# Fitting a minibinder to the helices of a phasin

The surface that this binder covers is made of two helical stretches, one near each end of the target's sequence. It is mostly nonpolar, with methionines, leucines and tryptophans set among small alanines and glycines, and with a few asparagines that offer hydrogen bonds. The target is a TIGR01841 family phasin from Pseudomonadota, and the binder is a helical minibinder of 74 residues.

Target sequence: MDNELLKKWTDMNKTAMDAMKELGEINTAAMTRLTQRQMEMVNLYMESGAKQLQAMGEVKNVQDMVNVQSRLFAEMNEKLMENARQTIEILVDVKSELASWAEKGMEVANANLPNVAKK

Starting binder: SDDDEKAANDMSILFFLALAVMKAAKNGASDDELQSKIDDFLTEAKKAKKAHPTPSMEQYASTSVFAIIIVVNV

Computed backbone of the complex, before any changes:
């Protein structure tokens, strides 16, 4: 068995393991950021519900109820769209991080390719 | 440690197959070429998970699938 070939294969396995650990870290960070957006969504729903309950105590007729509900719905939609925009930004950032990971991985993979012809 | 060495070899194979998918996506490969490389990855990932049913192998394979989905679709 060629010790140089075995060493190159072992070095490649270590490099692949390190790269896969880095990939896992990117995934974990992405999931954390996305979970934070989901928790903000829950907070937005709870805030809207509280405003609706408060407004119901103040309305005096059906027209007031319709007007208040229309305004609160528009406000909630605006906040939901902003949260959606931030979620898309996270996905774009994660795609960029994965592209960088792949570029670095291809460089180190090329540097560690087995050279069977010499051994 | 023969099982550890074989698991490391399988991980290296998955690493290279994941890179091949991402490279093809970056280079604008045809849908057929991209699908073929994804199928190669999924086939080897299934074999590796069956041969080495450990939590770390499951995590690495799942992480690679997530990354492929993001790069190909986003």
């Amino acid at each position: 068995m060629d010790n140089e070939l075995l060493k190159k294969w072992t070095d490649m396995n270590k490099t692949a393991m390190d790269a896969m650990k880095e990939l896992g870290e990117i995934n974990t960070a992405a999931m954390t950021r996305l979970t934070q957006r989901q928790m903000e969504m829950v907070n937005l729903y709870m805030e809207s519900g509280a405003k609706q309950l408060q407004a119901m105590g103040e309305v005096k007729n059906v027209q007031d109820m319709v007007n208040v509900q229309s305004r609160l719905f528009a406000e909630m939609n605006e906040k939901l769209m902003e949260n959606a925009r931030q979620t898309i930004e996270i996905l774009v950032d994660v795609k960029s991080e994965l592209a960088s990971w792949a570029e670095k991985g291809m460089e180190v993979a090329n540097a560690n390719l087995p050279n069977v012809a010499k051994k | 440690s023969d099982d550890d060495e074989k698991a490391a070899n399988d991980m290296s194979i998955l690493f290279f197959l994941a890179l091949a998918v991402m490279k093809a996506a970056k280079n604008g490969a045809s849908d057929d070429e991209l699908q073929s490389k994804i199928d190669d990855f999924l086939t080897e990932a299934k074999k590796a998970k069956k041969a080495h049913p450990t939590p770390s192998m499951e995590q690495y394979a799942s992480t690679s699938v997530f990354a492929i989905i993001i790069v190909v679709n986003v």

All structures and binding effects here are computed rather than measured, so they may be mistaken.

Each variant is made from the reference, meaning the best design so far, and is compared with it. The starting binder is the first reference. Mutations always refer to binder residues.

## Helix 1 and the target surface beneath it

F15->S, in the binder's first helix, makes predicted binding much weaker. In the reference, the phenylalanine ring lies across target A16, A19 and M20 on one helical stretch and W101 and G105 on the other. Serine is too short and polar to fill that space, and the variant has no reliable modelled placement on the target. The ring probably serves as a nonpolar bridge between the two stretches.

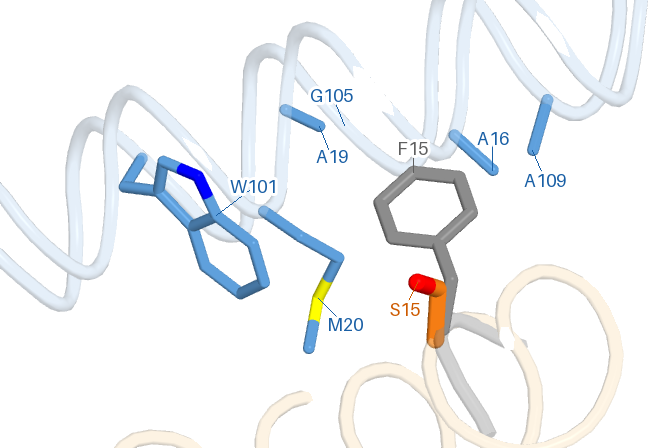
F15->S with the variant laid onto the reference pose, showing the old side chain in gray, the new one in orange, and target A16, A19, M20, W101, G105 and A109 in blue. The close-ups each come from a single predicted structure, whose polar contacts are dashed; the discussion ignores those that don't recur across predictions.

With A8->E, earlier in the same helix, predicted binding is about the same. The alanine rests against target N13, whereas the glutamate touches target M17. Exchanging one neighbor for another brings no evident benefit, although the position can accommodate a charge. The reference keeps its alanine.

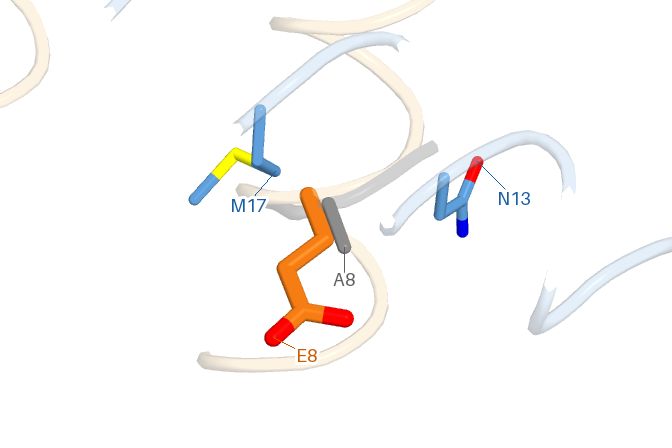
A8->E beside target N13 and M17.

The mutation S12->E, one turn along helix 1, gives weaker predicted binding. The serine forms a hydrogen bond with target N13, but with glutamate the binder's position becomes uncertain. A short hydroxyl side chain suits a partner close at hand, and a longer, charged one may overshoot that partner or be costly to bury.

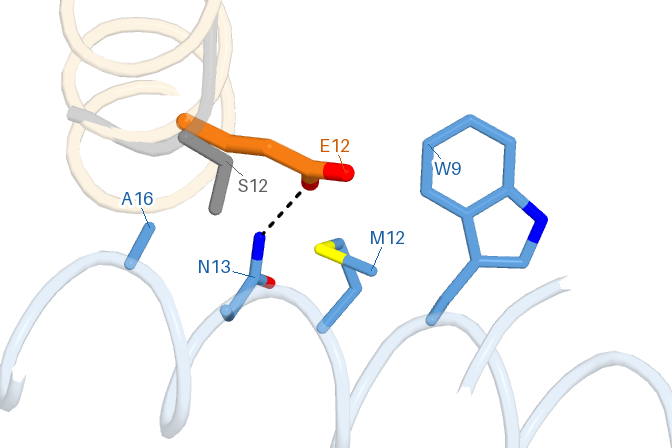
S12->E with target W9, M12, N13 and A16.

For N9->L, also in helix 1, predicted binding weakens. The asparagine hydrogen-bonds to target W9 and N13 and also leans on the W9 ring. Leucine is similar in size, but its side chain cannot form hydrogen bonds, and no dependable complex emerges. This suggests that polar pairing matters at this end of the interface.

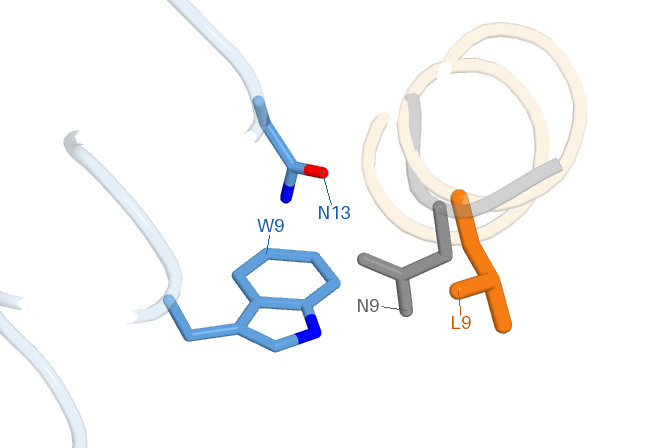
N9->L next to target W9 and N13.

L19->R, farther down the helix, leaves predicted binding far weaker. The leucine sits in a shallow patch formed by target W101, A102, G105 and M106, while the arginine variant finds no convincing fit. None of those target side chains can balance a positive charge, so the likely problem is taking arginine out of water without giving it a partner. Its extra length may add to the difficulty.

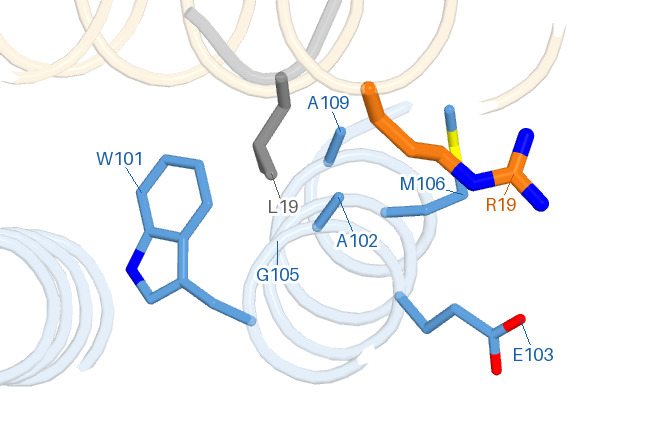
L19->R among target W101, A102, E103, G105, M106 and A109.

## The ends of helix 1's contact face

A8->P leaves predicted binding essentially unchanged. Proline touches target N13 as alanine does, but the neighboring binder N9 loses both its hydrogen bond and its packing with target W9. Proline lacks a backbone NH and can distort a helix, which might explain that local change. The W9 contact appears dispensable in this variant, but the mutation offers no gain and is not kept.

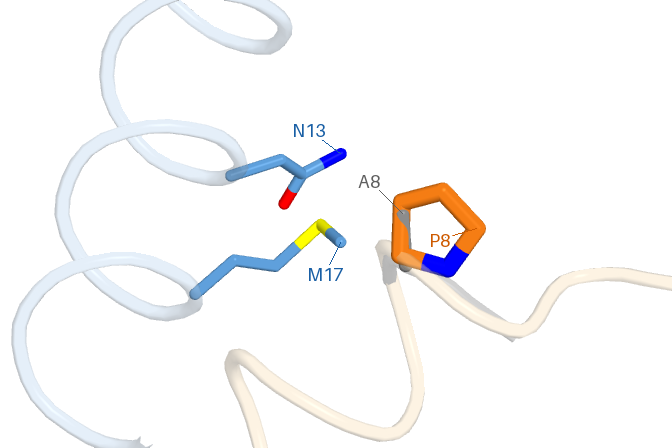
A8->P with target N13 and M17.

At the same position, A8->L results in weaker predicted binding. Where alanine makes its modest contact with target N13, leucine leaves the complex poorly defined. Size alone is not a sufficient reason, since glutamate is tolerated here. Leucine's branched shape could be awkward, but the contacts do not settle the matter.

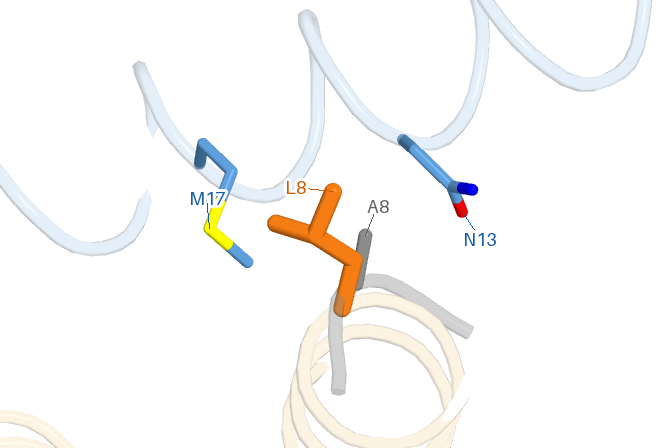
A8->L near target N13 and M17.

After K23->L, at the far end of helix 1, predicted binding stays roughly level. The lysine lies against target M106, and leucine keeps that contact while also reaching target A102. Meanwhile binder L19 loses touch with target W101, and binder M22 with target A102. The gain and the losses may cancel, which is a reason to look at a mutation's neighbors too. The reference retains lysine.

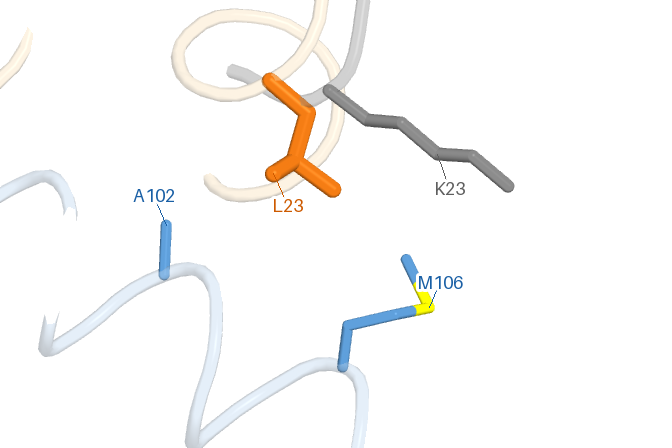
K23->L alongside target A102 and M106.

A8->T makes no appreciable difference to predicted binding. Threonine meets target N13 just as alanine does, and its hydroxyl adds no hydrogen bond to the target. Placing a polar group near a possible partner does not guarantee the geometry for a bond. The starting binder is still the reference.

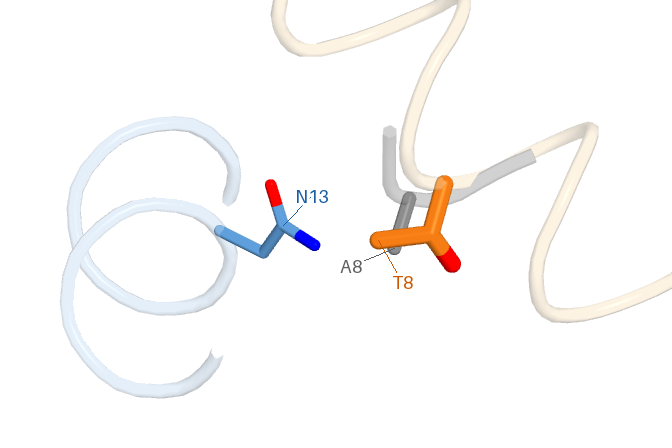
A8->T beside target N13.

## The helix 4 side of the interface

With I70->Q, in the binder's fourth helix, predicted binding is much weaker. The isoleucine presses against target K95 and L98, and the glutamine variant cannot be placed with confidence. Lysine has a long hydrocarbon stem beneath its charge, so together with leucine it can present a greasy surface. A polar amide is probably a poor match for that surface.

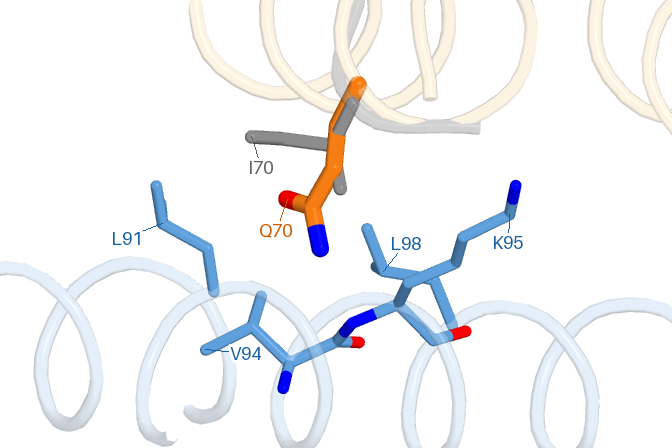
I70->Q laid onto the reference pose, with target L91, V94, K95 and L98.

With A67->Y, a turn earlier in that helix, predicted binding is much stronger. The alanine sits against target L23 and L98, yet the tyrosine makes no consistent contact with the target. Instead, the binder shifts its pose. Binder A18 now meets target W101, binder M22 reaches target L98, and binder F41, in helix 2, meets target M20. In exchange, binder F66 leaves target N27, and binder I70 leaves target K95 and L98.

The benefit therefore seems indirect. A plausible reading is that the large ring cannot fit where alanine does and so favors another arrangement, which seats the rest of the binder better. A67->Y is carried forward, and this variant becomes the reference.

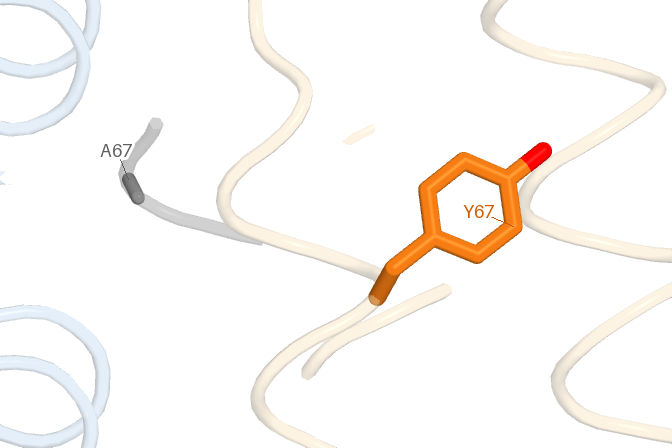
A67->Y with the earlier binder laid onto the variant's pose, where no target residue is near enough to be drawn.

S64->M, at the start of helix 4, sharply weakens predicted binding. In the new reference, the serine touches target M31 and its backbone hydrogen-bonds to target N27. The methionine variant has no well-defined binding arrangement. Methionine has the same backbone groups, so the trouble may be that its longer side chain disturbs the close approach that the bond needs.

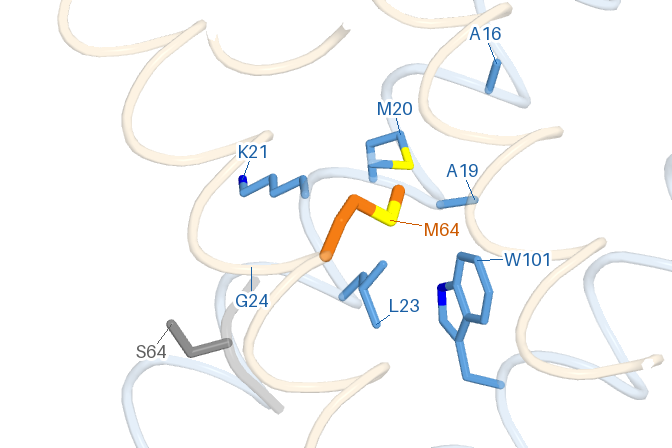
S64->M laid onto the reference pose, with target A16, A19, M20, K21, L23, G24 and W101.

## Along the contact face of helix 1

A8->V produces far weaker predicted binding. Alanine still contacts target N13 in this reference, and with valine the modelled complex is unreliable. The contacts do not explain so large an effect, especially as the similarly shaped threonine is tolerated in the starting binder. The two mutations are made in different references, however, and tolerance in one pose may not transfer to another.

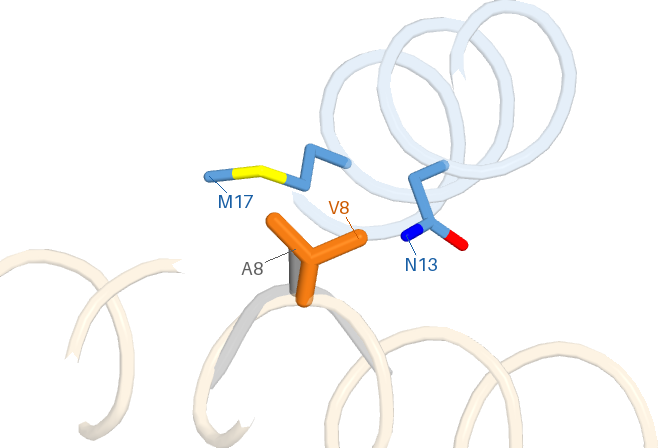
A8->V laid onto the reference pose, near target N13 and M17.

When F16->L is made in the middle of helix 1, predicted binding becomes much weaker. The phenylalanine touches target M12 and also target L113, in the loop beyond the second helical stretch. With leucine, the binder has no trustworthy placement. Leucine is also hydrophobic, so the reach or flat face of the ring is probably what counts.

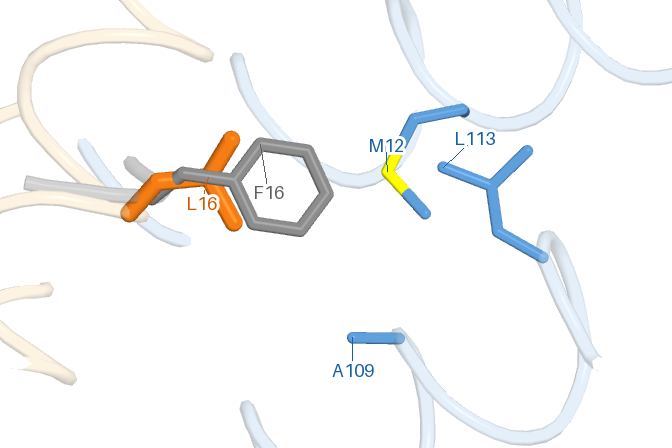
F16->L laid onto the reference pose, with target M12, A109 and L113.

M11->V, in the same helix, strengthens predicted binding. Methionine lies against target M17 and M20, and valine keeps both while adding target A16. In helix 3, binder Q59 gains a hydrogen bond to the backbone of target G24, while binder Y60 loses contact with target K21. The compact side chain may let the surfaces settle closer, and it has less flexibility to give up on binding. This variant, carrying both M11->V and A67->Y, becomes the reference.

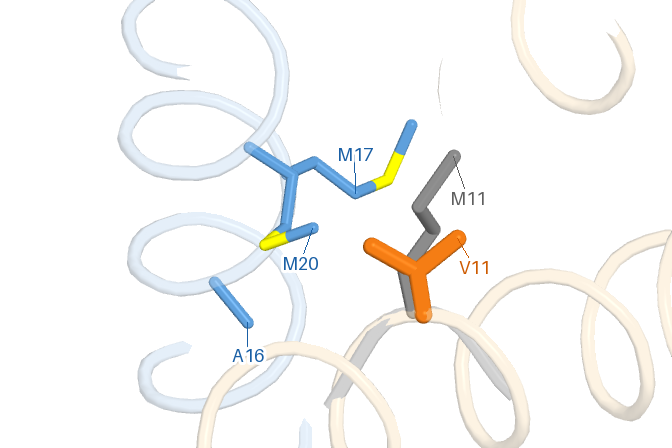
M11->V with target A16, M17 and M20.

For F15->Y, predicted binding is weaker. In the current reference, the phenylalanine is surrounded by target M12, A16, A19, M20, W101, G105 and A109. Tyrosine retains most of these neighbors, but loses A109 and replaces the packing against G105 with a hydrogen bond to its backbone. Binder M22 also gains contact with target W101. The new bond apparently fails to repay the cost of burying a hydroxyl and disturbing a snug nonpolar fit, so phenylalanine stays.

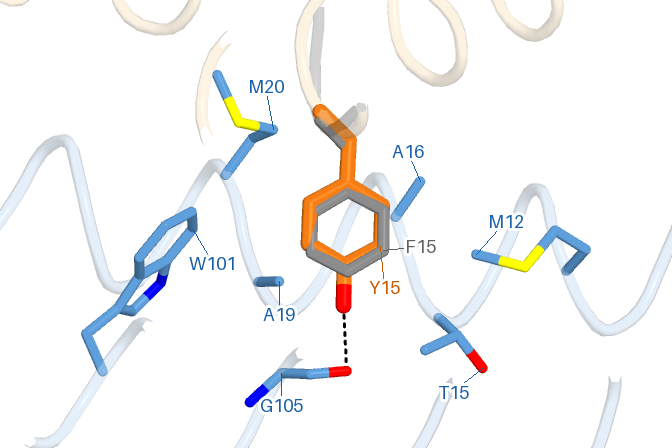
F15->Y among target M12, T15, A16, A19, M20, W101 and G105.

L19->Y weakens predicted binding by a wide margin. Leucine still occupies the patch of target W101, A102, G105 and M106, and the tyrosine variant does not settle into a clear position. Arginine and tyrosine are both larger and more polar than leucine. Their shared outcome suggests that this patch prefers a medium-sized, wholly nonpolar side chain.

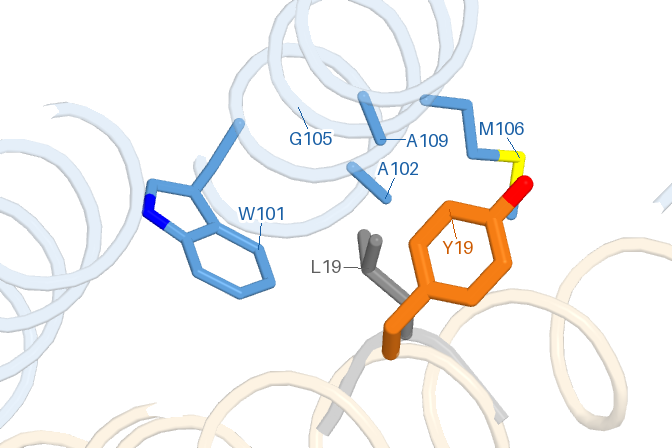
L19->Y laid onto the reference pose, with target W101, A102, G105, M106 and A109.

## The first turn of helix 4

V65->Y gives much weaker predicted binding. The valine nestles against target N27, V94 and L98, and its backbone forms a hydrogen bond with that same asparagine. With tyrosine, how the binder sits is uncertain. The ring is probably too large for this spot between the target's helices, and crowding could disrupt the backbone bond too.

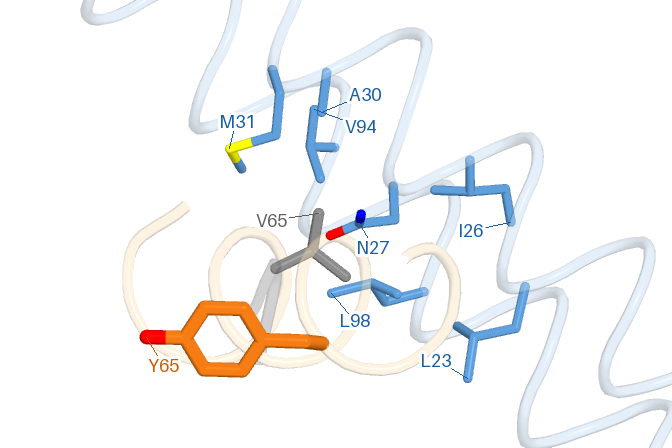
V65->Y laid onto the reference pose, with target L23, I26, N27, A30, M31, V94 and L98.

## The whole interface

The best design of the series carries M11->V and A67->Y. Its predicted binding is much stronger than that of the starting binder, and its interface is modelled with confidence.

Final binder: SDDDEKAANDVSILFFLALAVMKAAKNGASDDELQSKIDDFLTEAKKAKKAHPTPSMEQYASTSVFYIIIVVNV

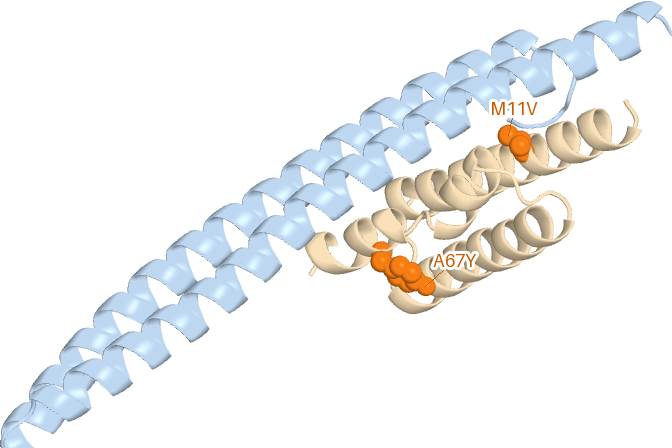
The whole final complex, with the target in pale blue, the binder in pale orange, and the side chains from M11->V and A67->Y as orange spheres.

The predictions favor a binder whose first helix lays a nonpolar face across both helical stretches of the target. At its center, binder position 15 is best as phenylalanine, spanning the region from target A16 and M20 to W101 and G105. Around it, they favor phenylalanine at 16 against target M12, leucine at 19 beside target A102 and M106, and a compact valine at 11 against target M17 and M20. At the polar end, binder N9 and S12 supply short hydrogen-bonding side chains for target N13.

In helix 4, the favored pose comes with tyrosine at 67, although that residue has no stable contact with the target. Binder S64 and V65 do better than the bulkier replacements tried, and both bring their backbones to target N27. The target surface around L91, K95 and L98 appears to want aliphatic cover, which comes from residues such as binder I70 in the starting pose and from binder I68, I69 and V72 in the final one.

The predictions disfavor long charged side chains at binder positions 12 and 19, a nonpolar substitute at 9, smaller replacements for the rings at 15 and 16, a hydroxyl on the ring at 15, and extra bulk at 19, 64 or 65. Leucine at 23 brings no predicted gain. Position 8 is best left as alanine, since no replacement tried improves on it and both leucine and valine weaken predicted binding.